# A nanobody against a bacterial amidohydrolase

Target amidohydrolase sequence: MDCWVNTNLGAPEGDANYLFPGLAERWARGTTLSQLCDEMDAAGIEKAVLVSGYGTGDTLSWVKDAVNRFPERFAASHIIDPRQGMDAVRLVDSLVRNDGYRLIRMMALMTQKPYDDAIYFPIYSKCAELGVPVSVNVGFPGPRVPSKCQDPFALDEVCHFFPELKIIMAHGGEPWTDLCVKLMLKWPNLFYMTSAFAPKHIPAAIIRYLNTRGADRIMWASDYPVLTFERCMKEIAGLEIRDEETLAKFVAENARKLFFSA

Starting nanobody sequence: QVQLVESGGALVQPGGSLRLSCAASGRGFRKLFMRWYRQAPGKEREWVAYIISAVGLTLYEDSVKGRFTISRDDARNTVYLQMNSLKPEDTAVYYCAAIRIIDGVKTTYWGQGTQVTVSS

Backbone model:
Amino acid sequence: MDCWVNTNLGAPEGDANYLFPGLAERWARGTTLSQLCDEMDAAGIEKAVLVSGYGTGDTLSWVKDAVNRFPERFAASHIIDPRQGMDAVRLVDSLVRNDGYRLIRMMALMTQKPYDDAIYFPIYSKCAELGVPVSVNVGFPGPRVPSKCQDPFALDEVCHFFPELKIIMAHGGEPWTDLCVKLMLKWPNLFYMTSAFAPKHIPAAIIRYLNTRGADRIMWASDYPVLTFERCMKEIAGLEIRDEETLAKFVAENARKLFFSA
Amino acid sequence: QVQLVESGGALVQPGGSLRLSCAASGRGFRKLFMRWYRQAPGKEREWVAYIISAVGLTLYEDSVKGRFTISRDDARNTVYLQMNSLKPEDTAVYYCAAIRIIDGVKTTYWGQGTQVTVSS
Repeated sequence: MDCWVNTNLGAPEGDANYLFPGLAERWARGTTLSQLCDEMDAAGIEKAVLVSGYGTGDTLSWVKDAVNRFPERFAASHIIDPRQGMDAVRLVDSLVRNDGYRLIRMMALMTQKPYDDAIYFPIYSKCAELGVPVSVNVGFPGPRVPSKCQDPFALDEVCHFFPELKIIMAHGGEPWTDLCVKLMLKWPNLFYMTSAFAPKHIPAAIIRYLNTRGADRIMWASDYPVLTFERCMKEIAGLEIRDEETLAKFVAENARKLFFSA
Repeated sequence: QVQLVESGGALVQPGGSLRLSCAASGRGFRKLFMRWYRQAPGKEREWVAYIISAVGLTLYEDSVKGRFTISRDDARNTVYLQMNSLKPEDTAVYYCAAIRIIDGVKTTYWGQGTQVTVSS
């Protein structure tokens, strides 16, 4: 199961081509739902969490169509802009209640404010009420913009204030991966997805935590098309994971519980 | 503690086929990574095939690709190696192995082995 699949409609925000050669070209080609399904099938990927609200295309219609046509394969997620205040809160409510959305995503690079800033609390409160998890991007991403706002330390306050809210650290959290592990040890409502890391480059602290106390907290994501499914599956096979059960949790079961359970 | 017992080793002519079985005793077979190894006389034990069920992957050493197939049956606690188009150089003792990582240390459980001989 892939927890972060972009629709790659329109131009992506920021420039990460220096880290991912050919990304702009792959994104510009776009993807149809049929092509995505074919690529998933070729790689043995059963399910994916699709992302709307990123890029310049009509990602909402694309994601809703995909989930309507293949509800057992796809779950919907949306990148929300908390600067839109109550309009953002009403959008979250409508996406979850009316459109069956299973994950709300936020990126502090969008706001330039840390995740314990008051701007996010209306979204945290709404998601906690609805029982829908939130992902937040952590760490220093590829785009050349100031990224201190994505320090995961702010989540110490958020996890304390919203103990019933499931919060997922996305995009790996480097260079703060030891802090990500420490926070997950402390807070039972805190999770991690490996989006935008090629599996061979997943930080050693994350692999050690997965193999020990973190087997139920860590899930795989590609950030497709940034990483291809073929590359991800090949490199996952090379990871030194404790056992078949732990690997199944990482690649499928942890995400299935969060995004495909009633 | 896992105990592994291989069976199905035999004398067979070149071009023949053989199916090896590895029965595991105890709980937790489904959790284990399963592999086949072989050891020819006077040589070191070498990897042949493995299966990773969580991602639906089978991998093979280059000399056996297209001829050997690994599979597993979790209900019977058994892993199989189907060997087709056998060659004299496939002559070896074949071992199944169960692998897990405990506290960062790879632990390998071995069977006793089963002899496969390919000769006219």

The target site combines helical residues N211, M233, I236, A237, E244, E245, L247, A248 and V251 with a loop running from E240 to D243. Numbering is sequential along each chain rather than following an antibody scheme, and every residue numbered above 200 belongs to the target. All structures and binding effects here come from computation, not experiment.

## CDR1 and CDR2 at the target helices

Trial 1. Binder I52 rests against target A237. What does I52E do?

Prediction: The variant comes out behind the start, which remains the parent sequence. It has no reliable pose, but a carboxylate plausibly suits this nonpolar contact poorly.

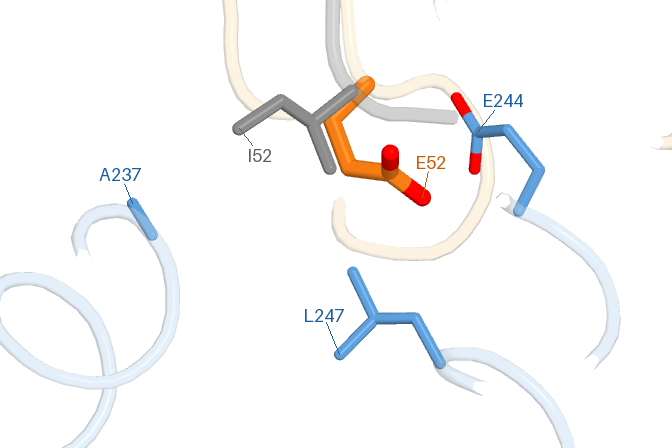
I52E is laid onto the parent's pose, with the old side chain gray, the new one orange, and target A237, E244 and L247 blue. Each close-up shows one of several predicted models, with close polar atoms joined by dashes; some don't hold up in repeat predictions, and the text doesn't count them.

Trial 2. Binder K31 touches target D243, forms a salt bridge with E245 and shares a backbone hydrogen bond with E244. How does K31Y fare?

Prediction: It underperforms in silico and is dropped. No dependable pose emerges, though tyrosine may be too bulky for this acidic stretch.

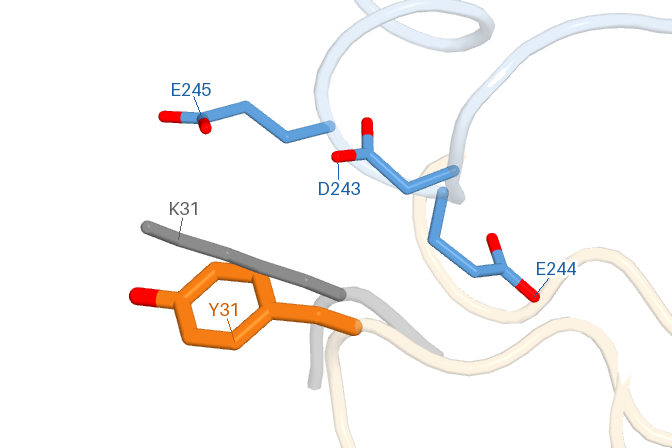
K31Y is shown with target D243, E244 and E245.

Trial 3. Binder V55, in CDR2, contacts target V251. What follows from V55I?

Prediction: The variant is predicted to bind better and becomes the parent sequence. I55 keeps V251 and also reaches I236 and A237, so its extra carbon probably fills out a hydrophobic patch.

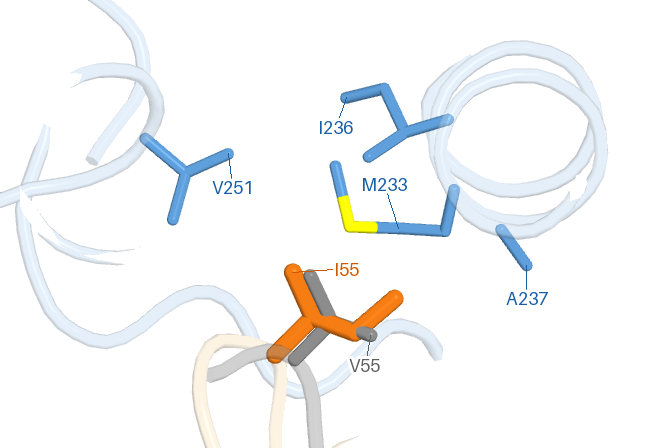
V55I appears beside target M233, I236, A237 and V251.

Trial 4. Binder L32, in CDR1, only grazes target E244. What is the effect of L32F?

Prediction: It comes out far ahead and is carried forward. F32 still only grazes E244, but binder R100 gains contact with target D243. The ring may act indirectly by settling the binder's loops.

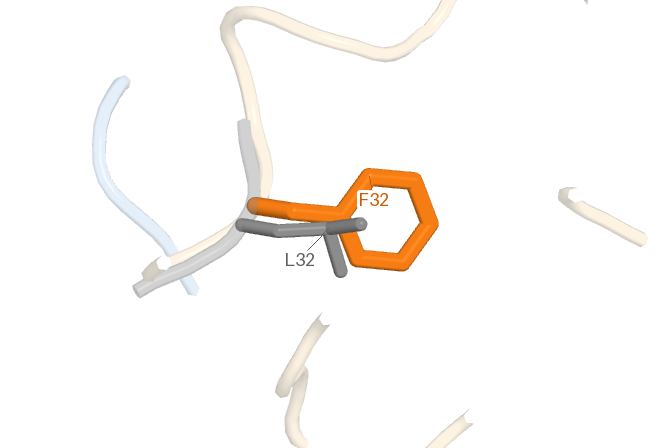
L32F is shown with no target residue near enough to draw.

## CDR3 and the center of the site

Trial 5. Binder I101 lies against target R242, and their backbones share a hydrogen bond. How does I101E compare?

Prediction: Binding is predicted to be worse, so I101 stays. Both contacts persist and do not explain the loss. Repulsion from nearby target E240 is one possibility.

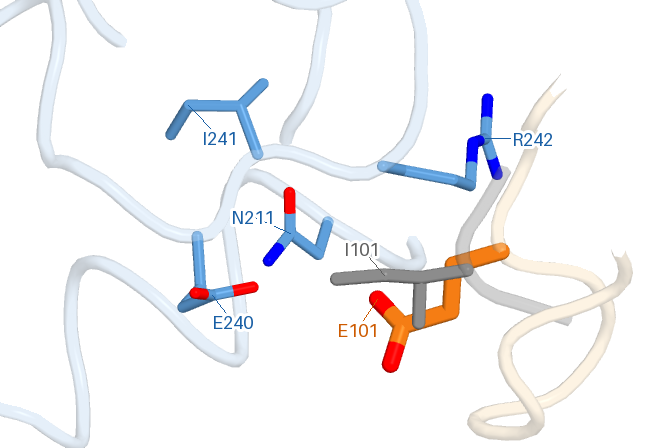
I101E is drawn with target N211, E240, I241 and R242.

Trial 6. Binder A54, in CDR2, sits against target L247 and A248 while its backbone hydrogen-bonds to E244. What happens with A54L?

Prediction: It falls far behind the parent sequence and is discarded. The pose is uncertain, but leucine probably overfills a space suited to a methyl group.

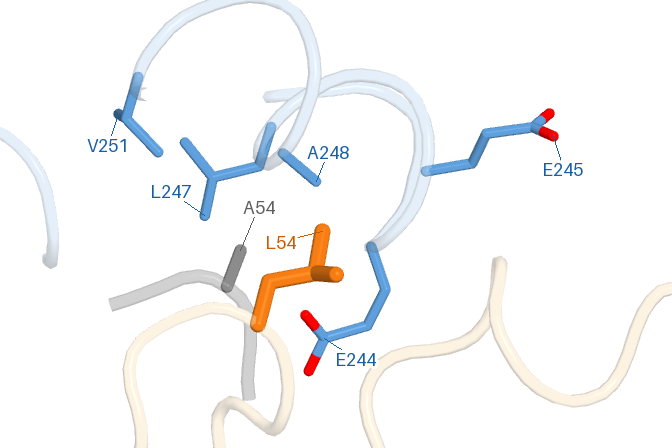
A54L is laid onto the parent's pose beside target E244, E245, L247, A248 and V251.

Trial 7. Binder I99, in CDR3, makes no lasting contact with the target. What does I99T do?

Prediction: It outperforms in silico, and the swap joins the parent sequence. T99 has no stable target contact either, so the interface leaves the gain unexplained.

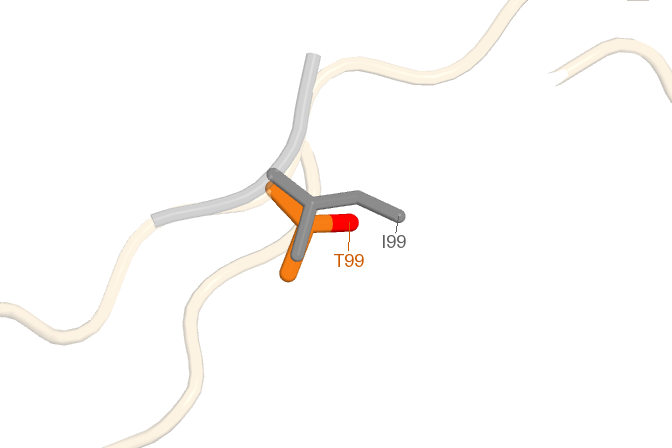
I99T appears with no target residue within drawing range.

Trial 8. Binder F33, in CDR1, nestles among target I241, D243, E244 and L247. How does F33R fare?

Prediction: This variant is predicted to bind far worse and is set aside. It cannot be placed reliably. Despite the neighboring acids, the spot seems to need a nonpolar ring more than a positive charge.

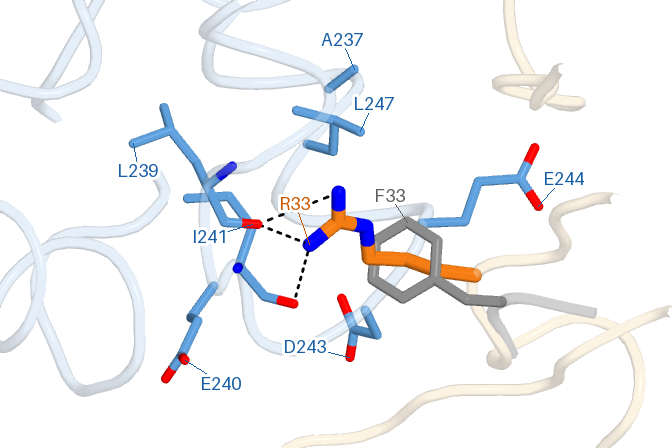
F33R is shown among target residues including I241, D243, E244 and L247.

Trial 9. The parent sequence now includes T99, and binder A54 still meets target E244, L247 and A248. What does A54L do in this background?

Prediction: It again underperforms by a wide margin, and A54 stays. L54 keeps the backbone hydrogen bond and touches E244, E245 and A248, but not L247. Binder Y50 and I52 gain contacts, while I55 loses target I236 and A237 and K31 loses D243. The larger side chain appears to shift the binder out of its seat.

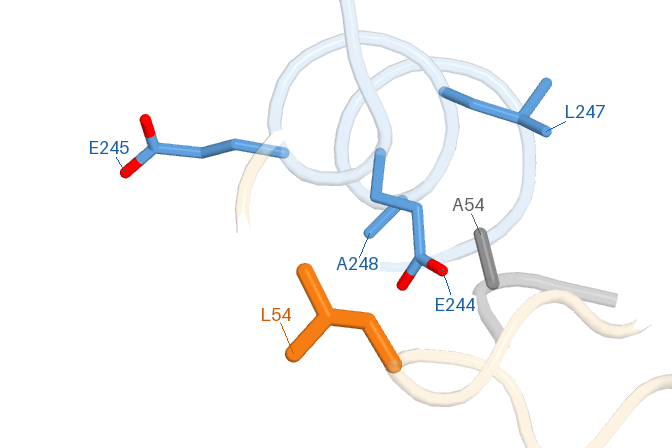
A54L is drawn with target E244, E245, L247 and A248.

## CDR2's flank and the charged stretch

Trial 10. Binder Y50 brushes target A237. What comes of Y50T?

Prediction: The two designs are about level, and the parent sequence is unchanged. T50 has no persistent target contact, which suggests that the tyrosine's light touch contributes little.

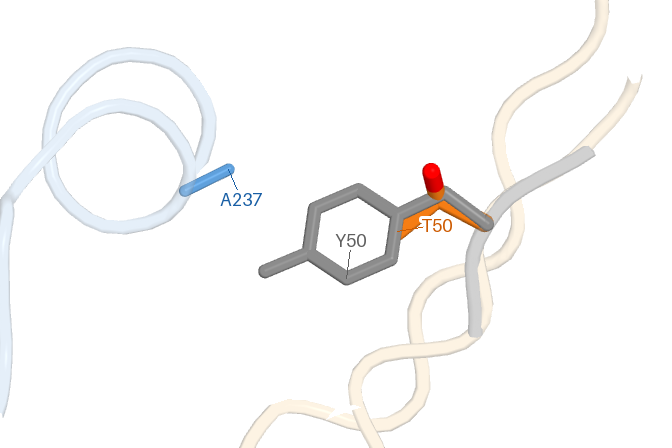
Y50T appears near target A237.

Trial 11. Binder K31 retains its contact with target D243, backbone bond to E244 and salt bridge with E245. How does K31H compare?

Prediction: Modelled binding is about the same, and K31 stays. H31 keeps the packing and backbone bond, with a hydrogen bond to E245 replacing the salt bridge. A like-charge approach between binder R100 and target R242 also disappears. A compact polar partner for E245 may be enough here.

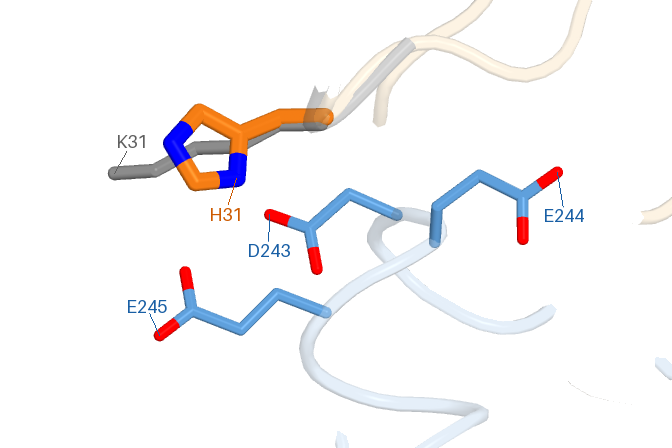
K31H is shown beside target D243, E244 and E245.

Trial 12. The ring of binder F33 contacts target I241, D243, E244 and L247. What does F33N do?

Prediction: It comes out far behind and is not kept. There is no trustworthy pose, but a small amide is unlikely to replace the ring's broad nonpolar surface.

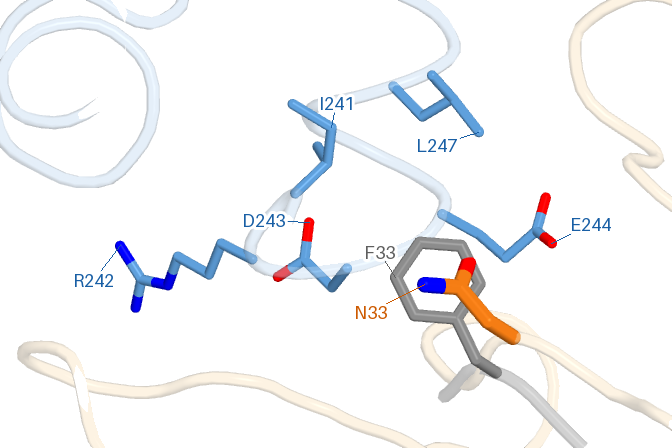
F33N is drawn with target I241, R242, D243, E244 and L247.

Trial 13. Binder I101 meets target R242 through packing and a backbone hydrogen bond. What follows from I101Q?

Prediction: Little changes in silico, and I101 remains. Q101 preserves both contacts. Since glutamine resembles glutamate in size, the penalty for I101E probably comes from charge.

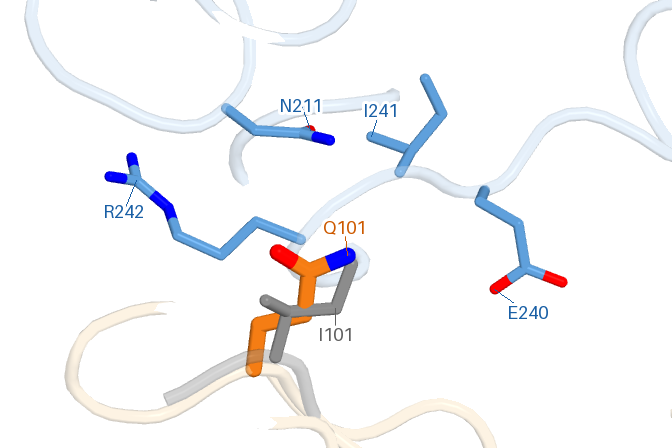
I101Q appears with target N211, E240, I241 and R242.

Trial 14. Binder F33 spans target I241 and L247 as well as D243 and E244. How does F33H fare?

Prediction: It underperforms heavily, so F33 stays. H33 hydrogen-bonds to the I241 backbone and touches D243 and E244, but loses the packing against I241 and L247. Together with the arginine and asparagine results, this suggests that hydrophobic contact matters more than ring shape alone.

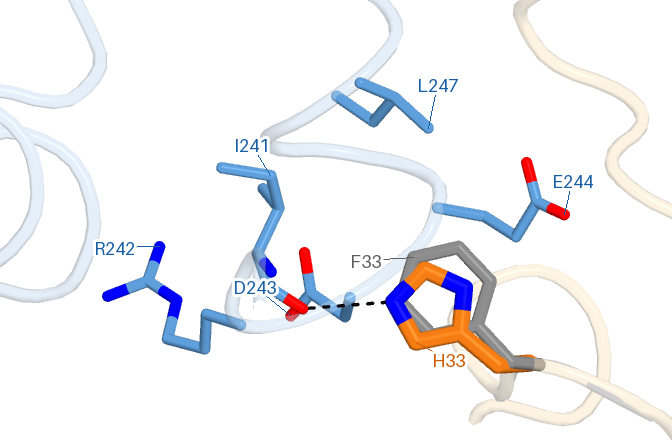
F33H is shown among target I241, R242, D243, E244 and L247.

## The margins of CDR2

Trial 15. Binder I51 makes only glancing contact with target E244. What is the effect of I51N?

Prediction: It roughly ties with the parent sequence and is not adopted. N51 is just as marginal to E244, so this side chain probably matters little to the interface.

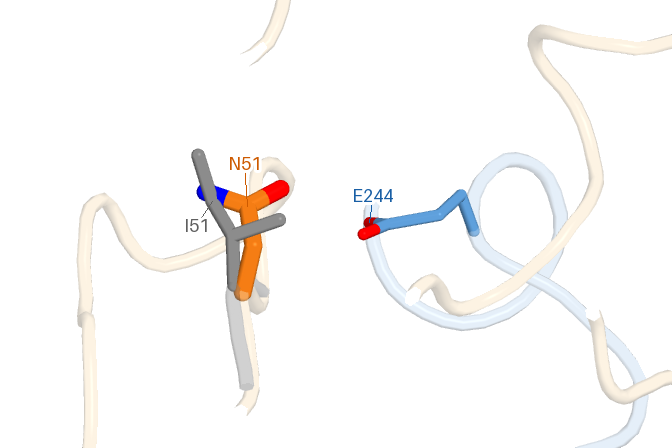
I51N is drawn near target E244.

Trial 16. Binder L57 skims target A237. What happens with L57Y?

Prediction: Computed binding holds about steady, and L57 is retained. Y57 lies against M233, K234 and A237, yet the wider contact brings no clear benefit, perhaps because this edge is exposed to solvent.

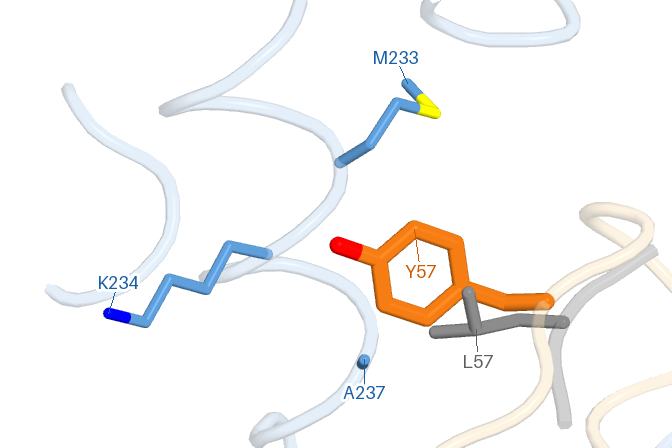
L57Y appears beside target M233, K234 and A237.

## The whole interface

The best design overall carries L32F+V55I+I99T and is predicted to bind far better than the start.

Its sequence: QVQLVESGGALVQPGGSLRLSCAASGRGFRKFFMRWYRQAPGKEREWVAYIISAIGLTLYEDSVKGRFTISRDDARNTVYLQMNSLKPEDTAVYYCAATRIIDGVKTTYWGQGTQVTVSS

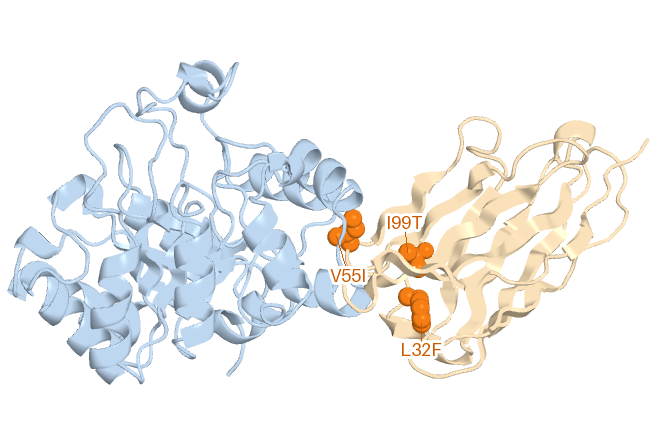
The final complex shows the target in pale blue, the binder in pale orange, and side chains that differ from the start as orange spheres.

The predictions favor a binder that fits nonpolar side chains closely between this target's charges. At the center, they favor phenylalanine at binder position 33 against target I241 and L247, and a small alanine at 54 against L247 and A248. Isoleucine suits both 52, on A237, and 55, across I236, A237 and V251. Phenylalanine at 32 and threonine at 99 are also favored, apparently indirectly.

Polar contacts surround that core. Lysine or histidine at binder position 31 partners target E245, and an uncharged isoleucine or glutamine at 101 lies along R242. Target E244 is held by the backbones of binder K31, S53 and A54 and by a salt bridge from framework R72. In the final model, binder R100 and K106 pair with target D243 and E240, respectively, though no trial tests R72, R100 or K106 directly.

The predictions disfavor polar or charged residues at 33, bulk at 54, tyrosine at 31, and glutamate at 52 or 101. Positions 50, 51 and 57 tolerate the swaps tried without a clear predicted gain.